# Substitutions in a minibinder against a mycobacterial DUF4314 protein

The target is a DUF4314 domain-containing protein from Mycobacteriaceae.

Target sequence: MFDNWRVRRRGQHCQATVVHAQQAAKIATNDYRKYQFVVDVHPPGAEPVRLEITETFTVGGLKPAVGDIVGVRWDATSNRAVFDLDGDPRYDIKALRAQQDARRKDLLDQPPD

Starting binder sequence: SIHDRLAAEIERAVKNAASEEDRKRILRDYLPEVVELAKKSADGYQFYLAYLGPMMDGGVNLEDYDLRKMDSQ

All structures and outcomes here are computed predictions, not laboratory measurements.

## Round 1: D4A

Problem: The starting binder, the first incumbent, cannot be placed reliably on the target, so its contacts are unknown. What does D4A do in its first helix?

Solution: Predicted binding is reduced, and the incumbent stays. The alanine variant has no dependable placement either, so no contact explains the result.

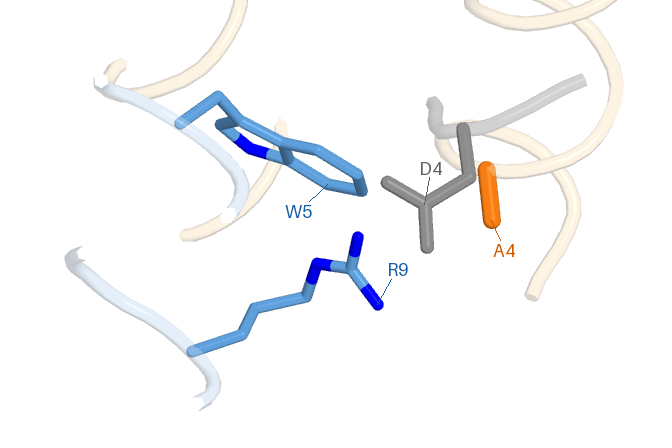
D4A near target W5 and R9, with the old side chain gray, the new one orange and target residues blue. Throughout, dashed lines are the polar contacts of just the one model drawn; the text follows the consensus of the predictions, so the two can differ.

## Round 2: D4H

Problem: How does D4H fare, giving the same binder position an imidazole ring?

Solution: The modelled interface deteriorates, so aspartate is retained. Both replacements remove a negative charge, which may matter, but the docking remains too uncertain to identify a partner.

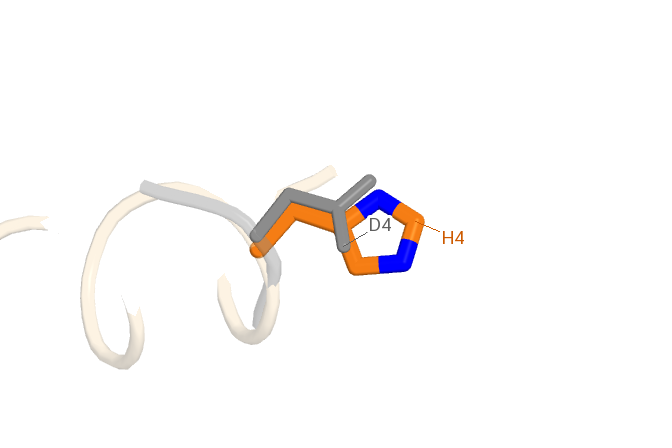
D4H, with the old binder laid onto the new pose and no target residue close enough to draw.

## Round 3: D66Y

Problem: Binder D66 lies in a loop, with no known partners. What follows from making it aromatic with D66Y?

Solution: The substitution reduces predicted binding and is dropped. Without a settled pose, the cause is unclear.

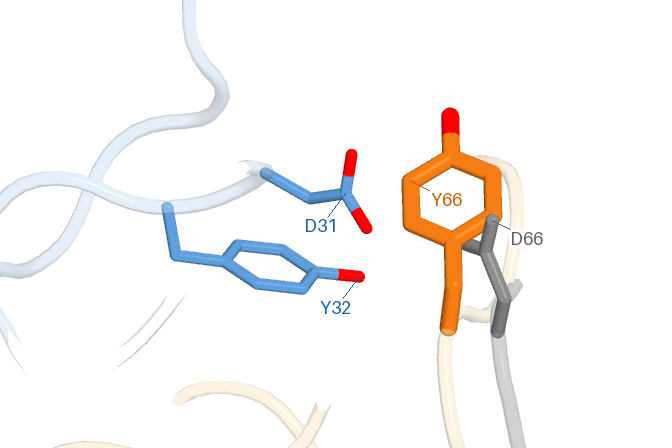
D66Y with target D31 and Y32.

## Round 4: A7K

Problem: What happens when A7K puts a long, positive side chain on the binder's first helix, where alanine's contacts are undetermined?

Solution: Predicted binding is reduced, and alanine stays. The model offers no trustworthy view of what the lysine meets.

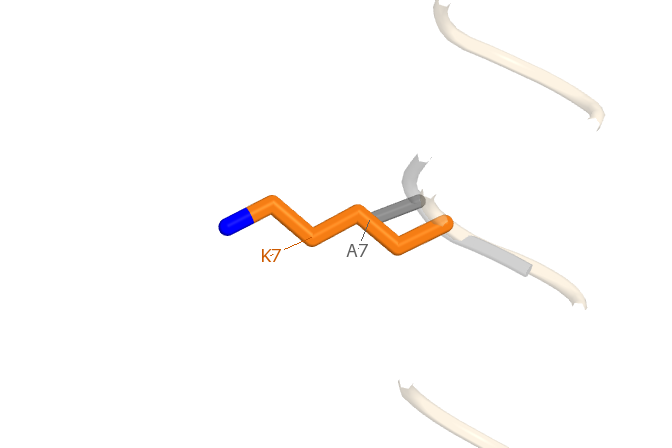
A7K, with the old binder overlaid on the new pose and no target residue in drawing range.

## Round 5: E11W

Problem: Binder E11, on the same helix, also lacks assigned contacts. How does E11W, an exchange of acid for aromatic bulk, compare?

Solution: The modelled interface deteriorates, leaving the incumbent in place. The complex is still too poorly defined to show why.

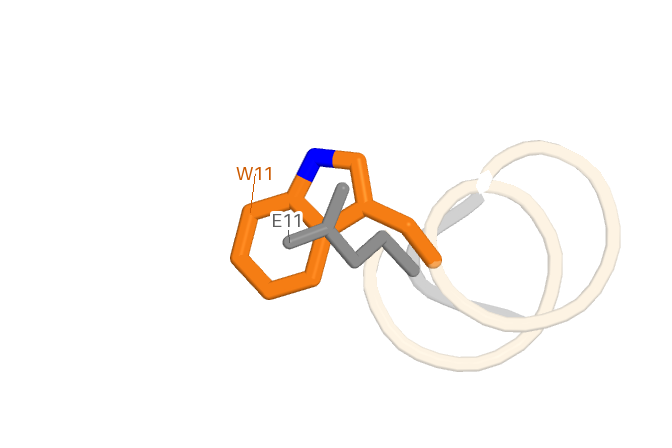
E11W, with the old binder superposed on the new pose and no target residue near enough to show.

## Round 6: F47Y

Problem: F47Y adds a hydroxyl to a ring in the binder's third helix whose target neighbours are uncertain. What is the effect?

Solution: Predicted binding is reduced, so phenylalanine remains. A hydroxyl can be costly to bury, but no reliable structure supports that explanation here.

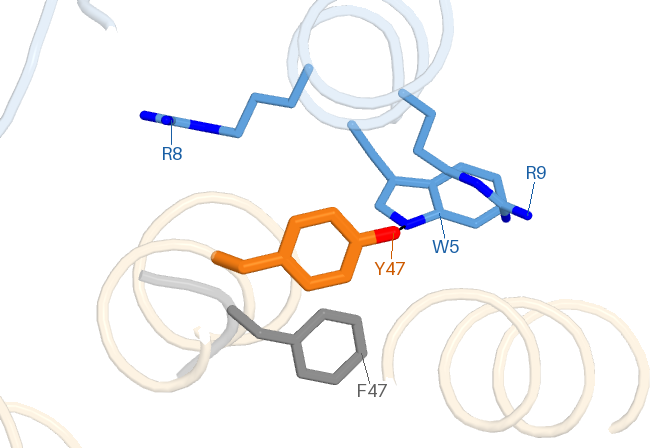
F47Y with target W5, R8 and R9, the old binder laid onto the new pose.

## Round 7: P54I

Problem: Binder P54 sits in the third helix, its contacts likewise unknown. What does P54I do?

Solution: Predicted binding is improved, and this variant becomes the incumbent. The binder now adopts a defined pose, with I54 against target M1 and F2. Isoleucine's branched shape probably suits this hydrophobic patch. Restoring the backbone NH that proline lacks may also steady the helix.

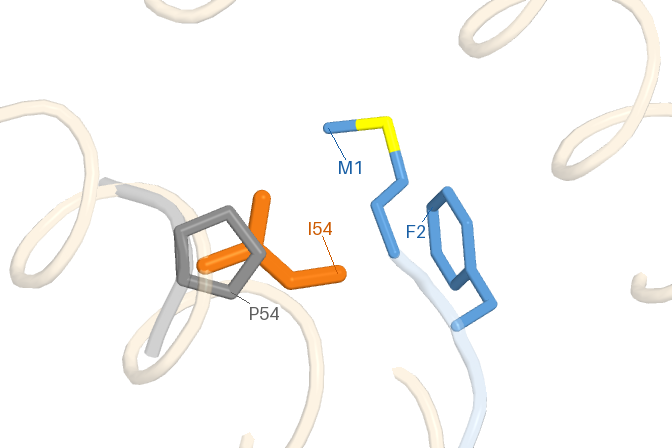
P54I with target M1 and F2.

## Round 8: D4F

Problem: In the new incumbent, binder D4 forms a hydrogen bond with target W5. How does D4F compare?

Solution: The modelled interface deteriorates, and D4 is kept. The phenylalanine lies against target W5, R6, R9 and R10, and binder A50 settles against W5. However, the hydrogen bond disappears, while binder M56 and L67 lose contact with target K34 and Y32 respectively. Since alanine and histidine also fall short, this arginine-rich area seems to prefer an acidic hydrogen-bond acceptor.

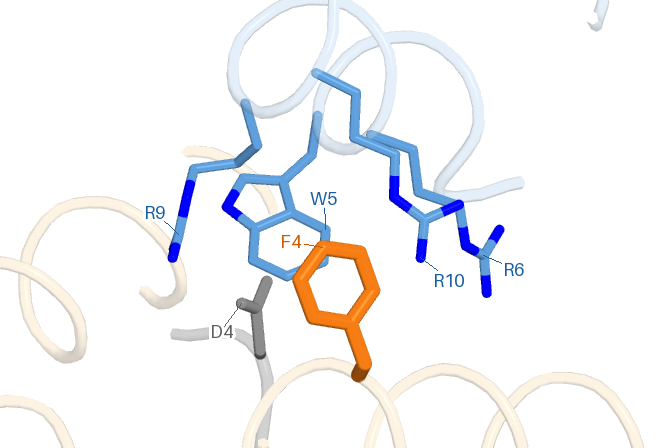
D4F with target W5, R6, R9 and R10.

## Round 9: A7V/M56K

Problem: Binder A7 touches target F2, while binder M56, in the third helix, rests against target I27, Y32 and K34. What comes of A7V/M56K?

Solution: Predicted binding is essentially unchanged, so neither substitution is kept. The pose shifts, with V7 still on target F2 and K56 against target Y32 and T56. Binder D4 trades its hydrogen bond to target W5 for a salt bridge with R9, and binder Y45 gains a hydrogen bond to target D86. Binder E11 and D43 lose their salt bridges to target R6 and R9. These gains and losses may cancel.

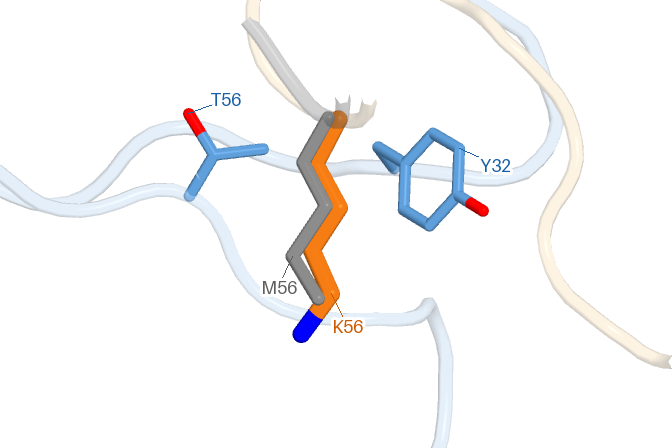
M56K with target Y32 and T56, the old binder overlaid on the new pose.

## Round 10: I54L/D64Y

Problem: Binder I54 contacts target M1 and F2, whereas D64, in a binder loop, has no consistent target partner. What does I54L/D64Y do?

Solution: Predicted binding is greatly reduced, and the incumbent stands. The variant no longer docks in a definite way. Leucine may fit the patch less well than isoleucine, or tyrosine may disturb the loop, but the pair does not separate these possibilities.

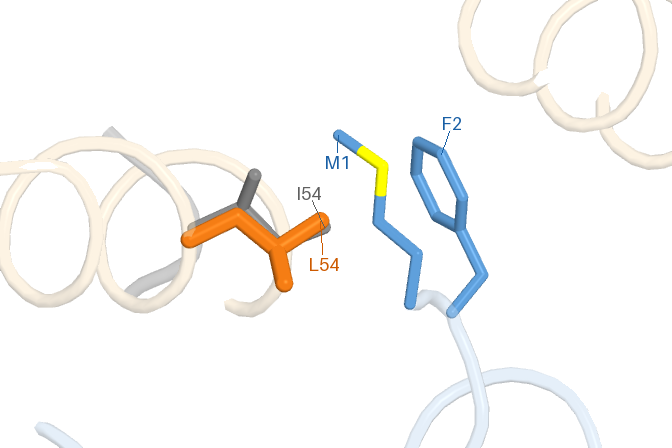
I54L with target M1 and F2.

## Round 11: Q46M

Problem: Binder Q46, in the third helix, lies against target R8 and hydrogen-bonds to it. What is the effect of Q46M?

Solution: The modelled interface deteriorates, so glutamine stays. The variant's placement becomes unreliable. Methionine is similar in size but lacks the amide, which suggests that target R8 benefits from a polar partner.

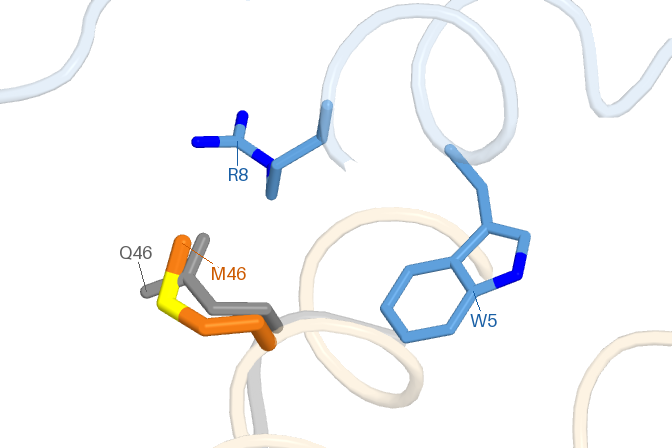
Q46M with target W5 and R8.

## Round 12: A50D

Problem: One helical turn along, binder A50 only grazes target W5. What happens with A50D?

Solution: Predicted binding is greatly improved, and A50D joins P54I in the incumbent. D50 forms a salt bridge with target R8, despite sitting near the negative target E55. Binder D4 gains a salt bridge to target R9, and binder Y48 gains packing against target Y32. Meanwhile, binder D43 loses its bridge to R9, and binder Q46 its hydrogen bond to R8. Giving target R8 a charged partner probably outweighs these costs.

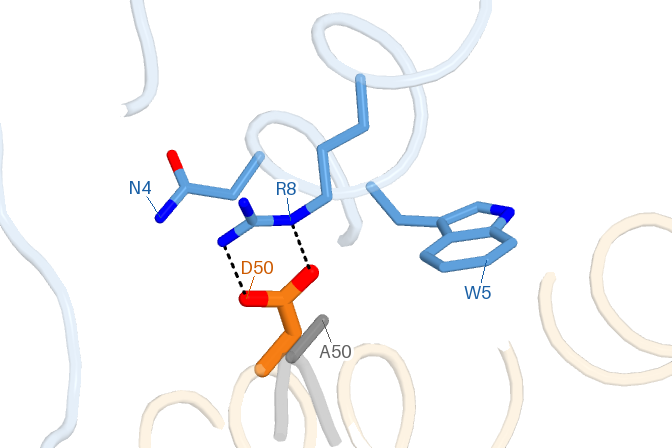
A50D with target N4, W5 and R8.

## Round 13: Y48F/D71L

Problem: Binder Y48, in the third helix, leans on target Y32 and hydrogen-bonds to it. Binder D71, in the fourth, also hydrogen-bonds to Y32, touches target T58 and sits near the like-charged target D31. How does Y48F/D71L fare?

Solution: The modelled interface improves, and both substitutions enter the incumbent. F48 stays against target Y32, which L71 just brushes. Binder Y45 gains a hydrogen bond to target T58, and binder Q46 and L49 gain packing with target W5 and T56 respectively. Target Y32 loses its contact with binder M56 and a backbone hydrogen bond with binder L67. Relief of repulsion near target D31 may help, as may nonpolar surroundings for Y32, but neither substitution can be credited alone.

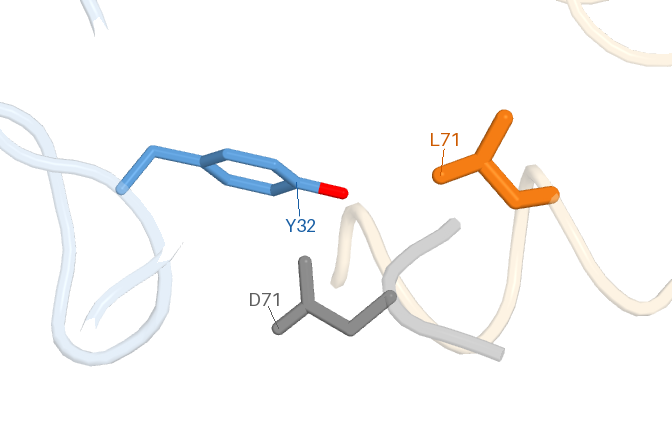
D71L with target Y32, the old binder superposed on the new pose.

## Round 14: S1D/I54F

Problem: The binder's N-terminal S1 makes marginal contact with target R9, and its I54 sits against target M1 and F2. What results from S1D/I54F?

Solution: The modelled interface deteriorates sharply, and the pair is discarded. D1 forms a salt bridge with target R9, and F54 still meets M1 and F2. Binder Y45 loses its hydrogen bond to target T58, and binder Q46 its contact with target W5. These changes do not clearly explain so large a drop. The bulkier ring may fit poorly, though S1D could also be responsible.

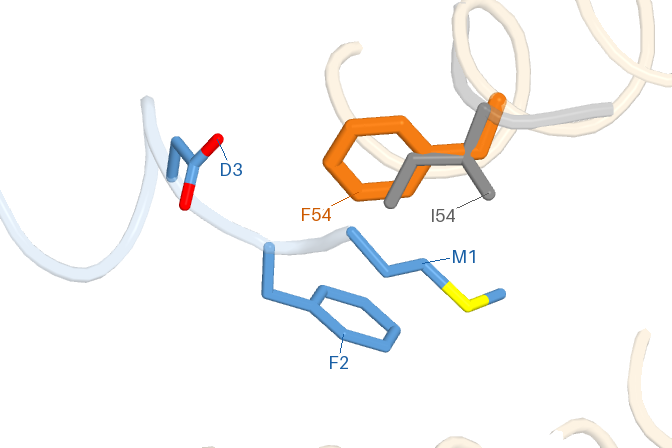
I54F with target M1, F2 and D3.

## Round 15: M56I

Problem: Binder M56 now touches target A28 and K34. What does a branched side chain, through M56I, do here?

Solution: Predicted binding is about unchanged, and methionine stays. I56 keeps both contacts and adds target K26, while binder Y45 loses its hydrogen bond to target T58. With lysine also tolerated alongside A7V, this position appears permissive.

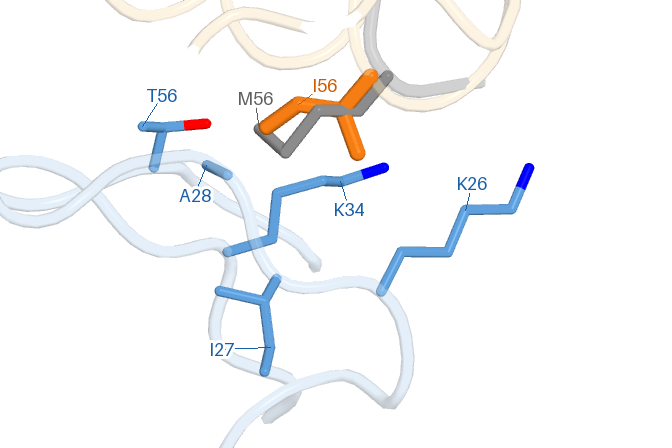
M56I with target K26, I27, A28, K34 and T56.

## Round 16: V14F

Problem: Binder V14, in the first helix, contacts target M1. How does the larger side chain of V14F compare?

Solution: The substitution leaves predicted binding roughly unchanged, and the incumbent holds. F14 still touches target M1, while binder Y45 loses its hydrogen bond to target T58 and binder L49 its packing with target T56. The ring reaches no new partner, so its bulk seems to add little.

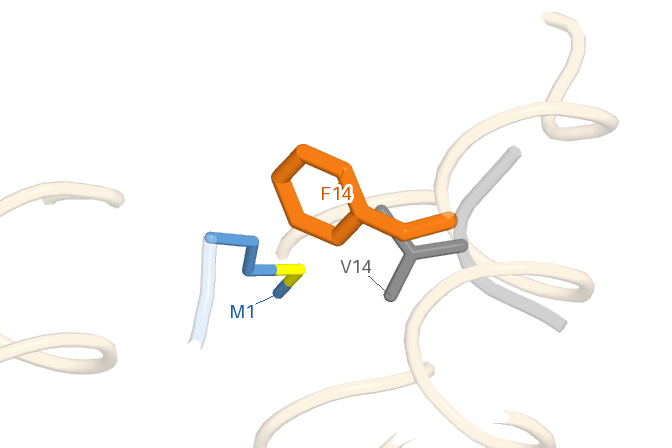
V14F with target M1.

## The overall best: Y48F/A50D/P54I/D71L

The round 13 design ranks highest, with a confidently modelled interface and greatly improved predicted binding over the start.

Final binder sequence: SIHDRLAAEIERAVKNAASEEDRKRILRDYLPEVVELAKKSADGYQFFLDYLGIMMDGGVNLEDYDLRKMLSQ

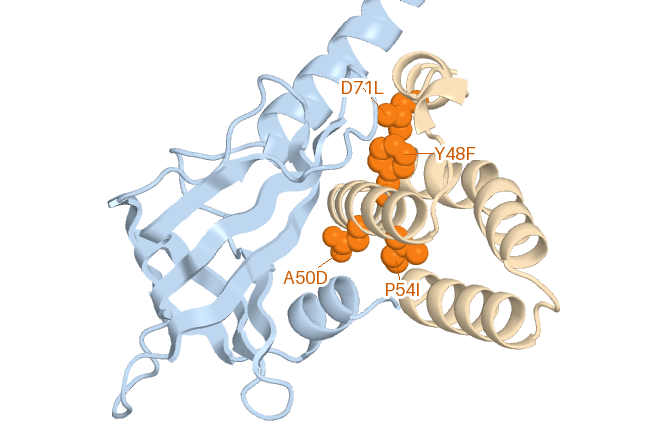
The whole final complex, with the target pale blue, the binder pale orange and side chains that differ from the start as orange spheres.

## What this target wants from a binder

The predictions favor hydrophobic cover for target M1, F2 and W5, supplied by binder A7, I10, V14, F47, Y51 and I54. Isoleucine outperforms proline at position 54. Leucine and phenylalanine appear there only in double substitutions, both with much weaker predicted binding.

They also favor acidic partners for the target's helical arginines: binder D50 for R8, D4 for R9 and E11 for R6. Binder Q46 lies beside target R8 and is best left polar.

Around target Y32 and T56, the favored design uses nonpolar binder F48, L49, L52 and L67, with leucine replacing the acid at position 71. Binder D57 and R68 add salt bridges to target K34 and D31.

The predictions argue against replacing binder D4 with alanine, histidine or phenylalanine, and against Q46M. The same holds for A7K, E11W, F47Y and D66Y, though these are tested only in the starting design. Binder positions 14 and 56 tolerate the substitutions tried without any clear predicted gain.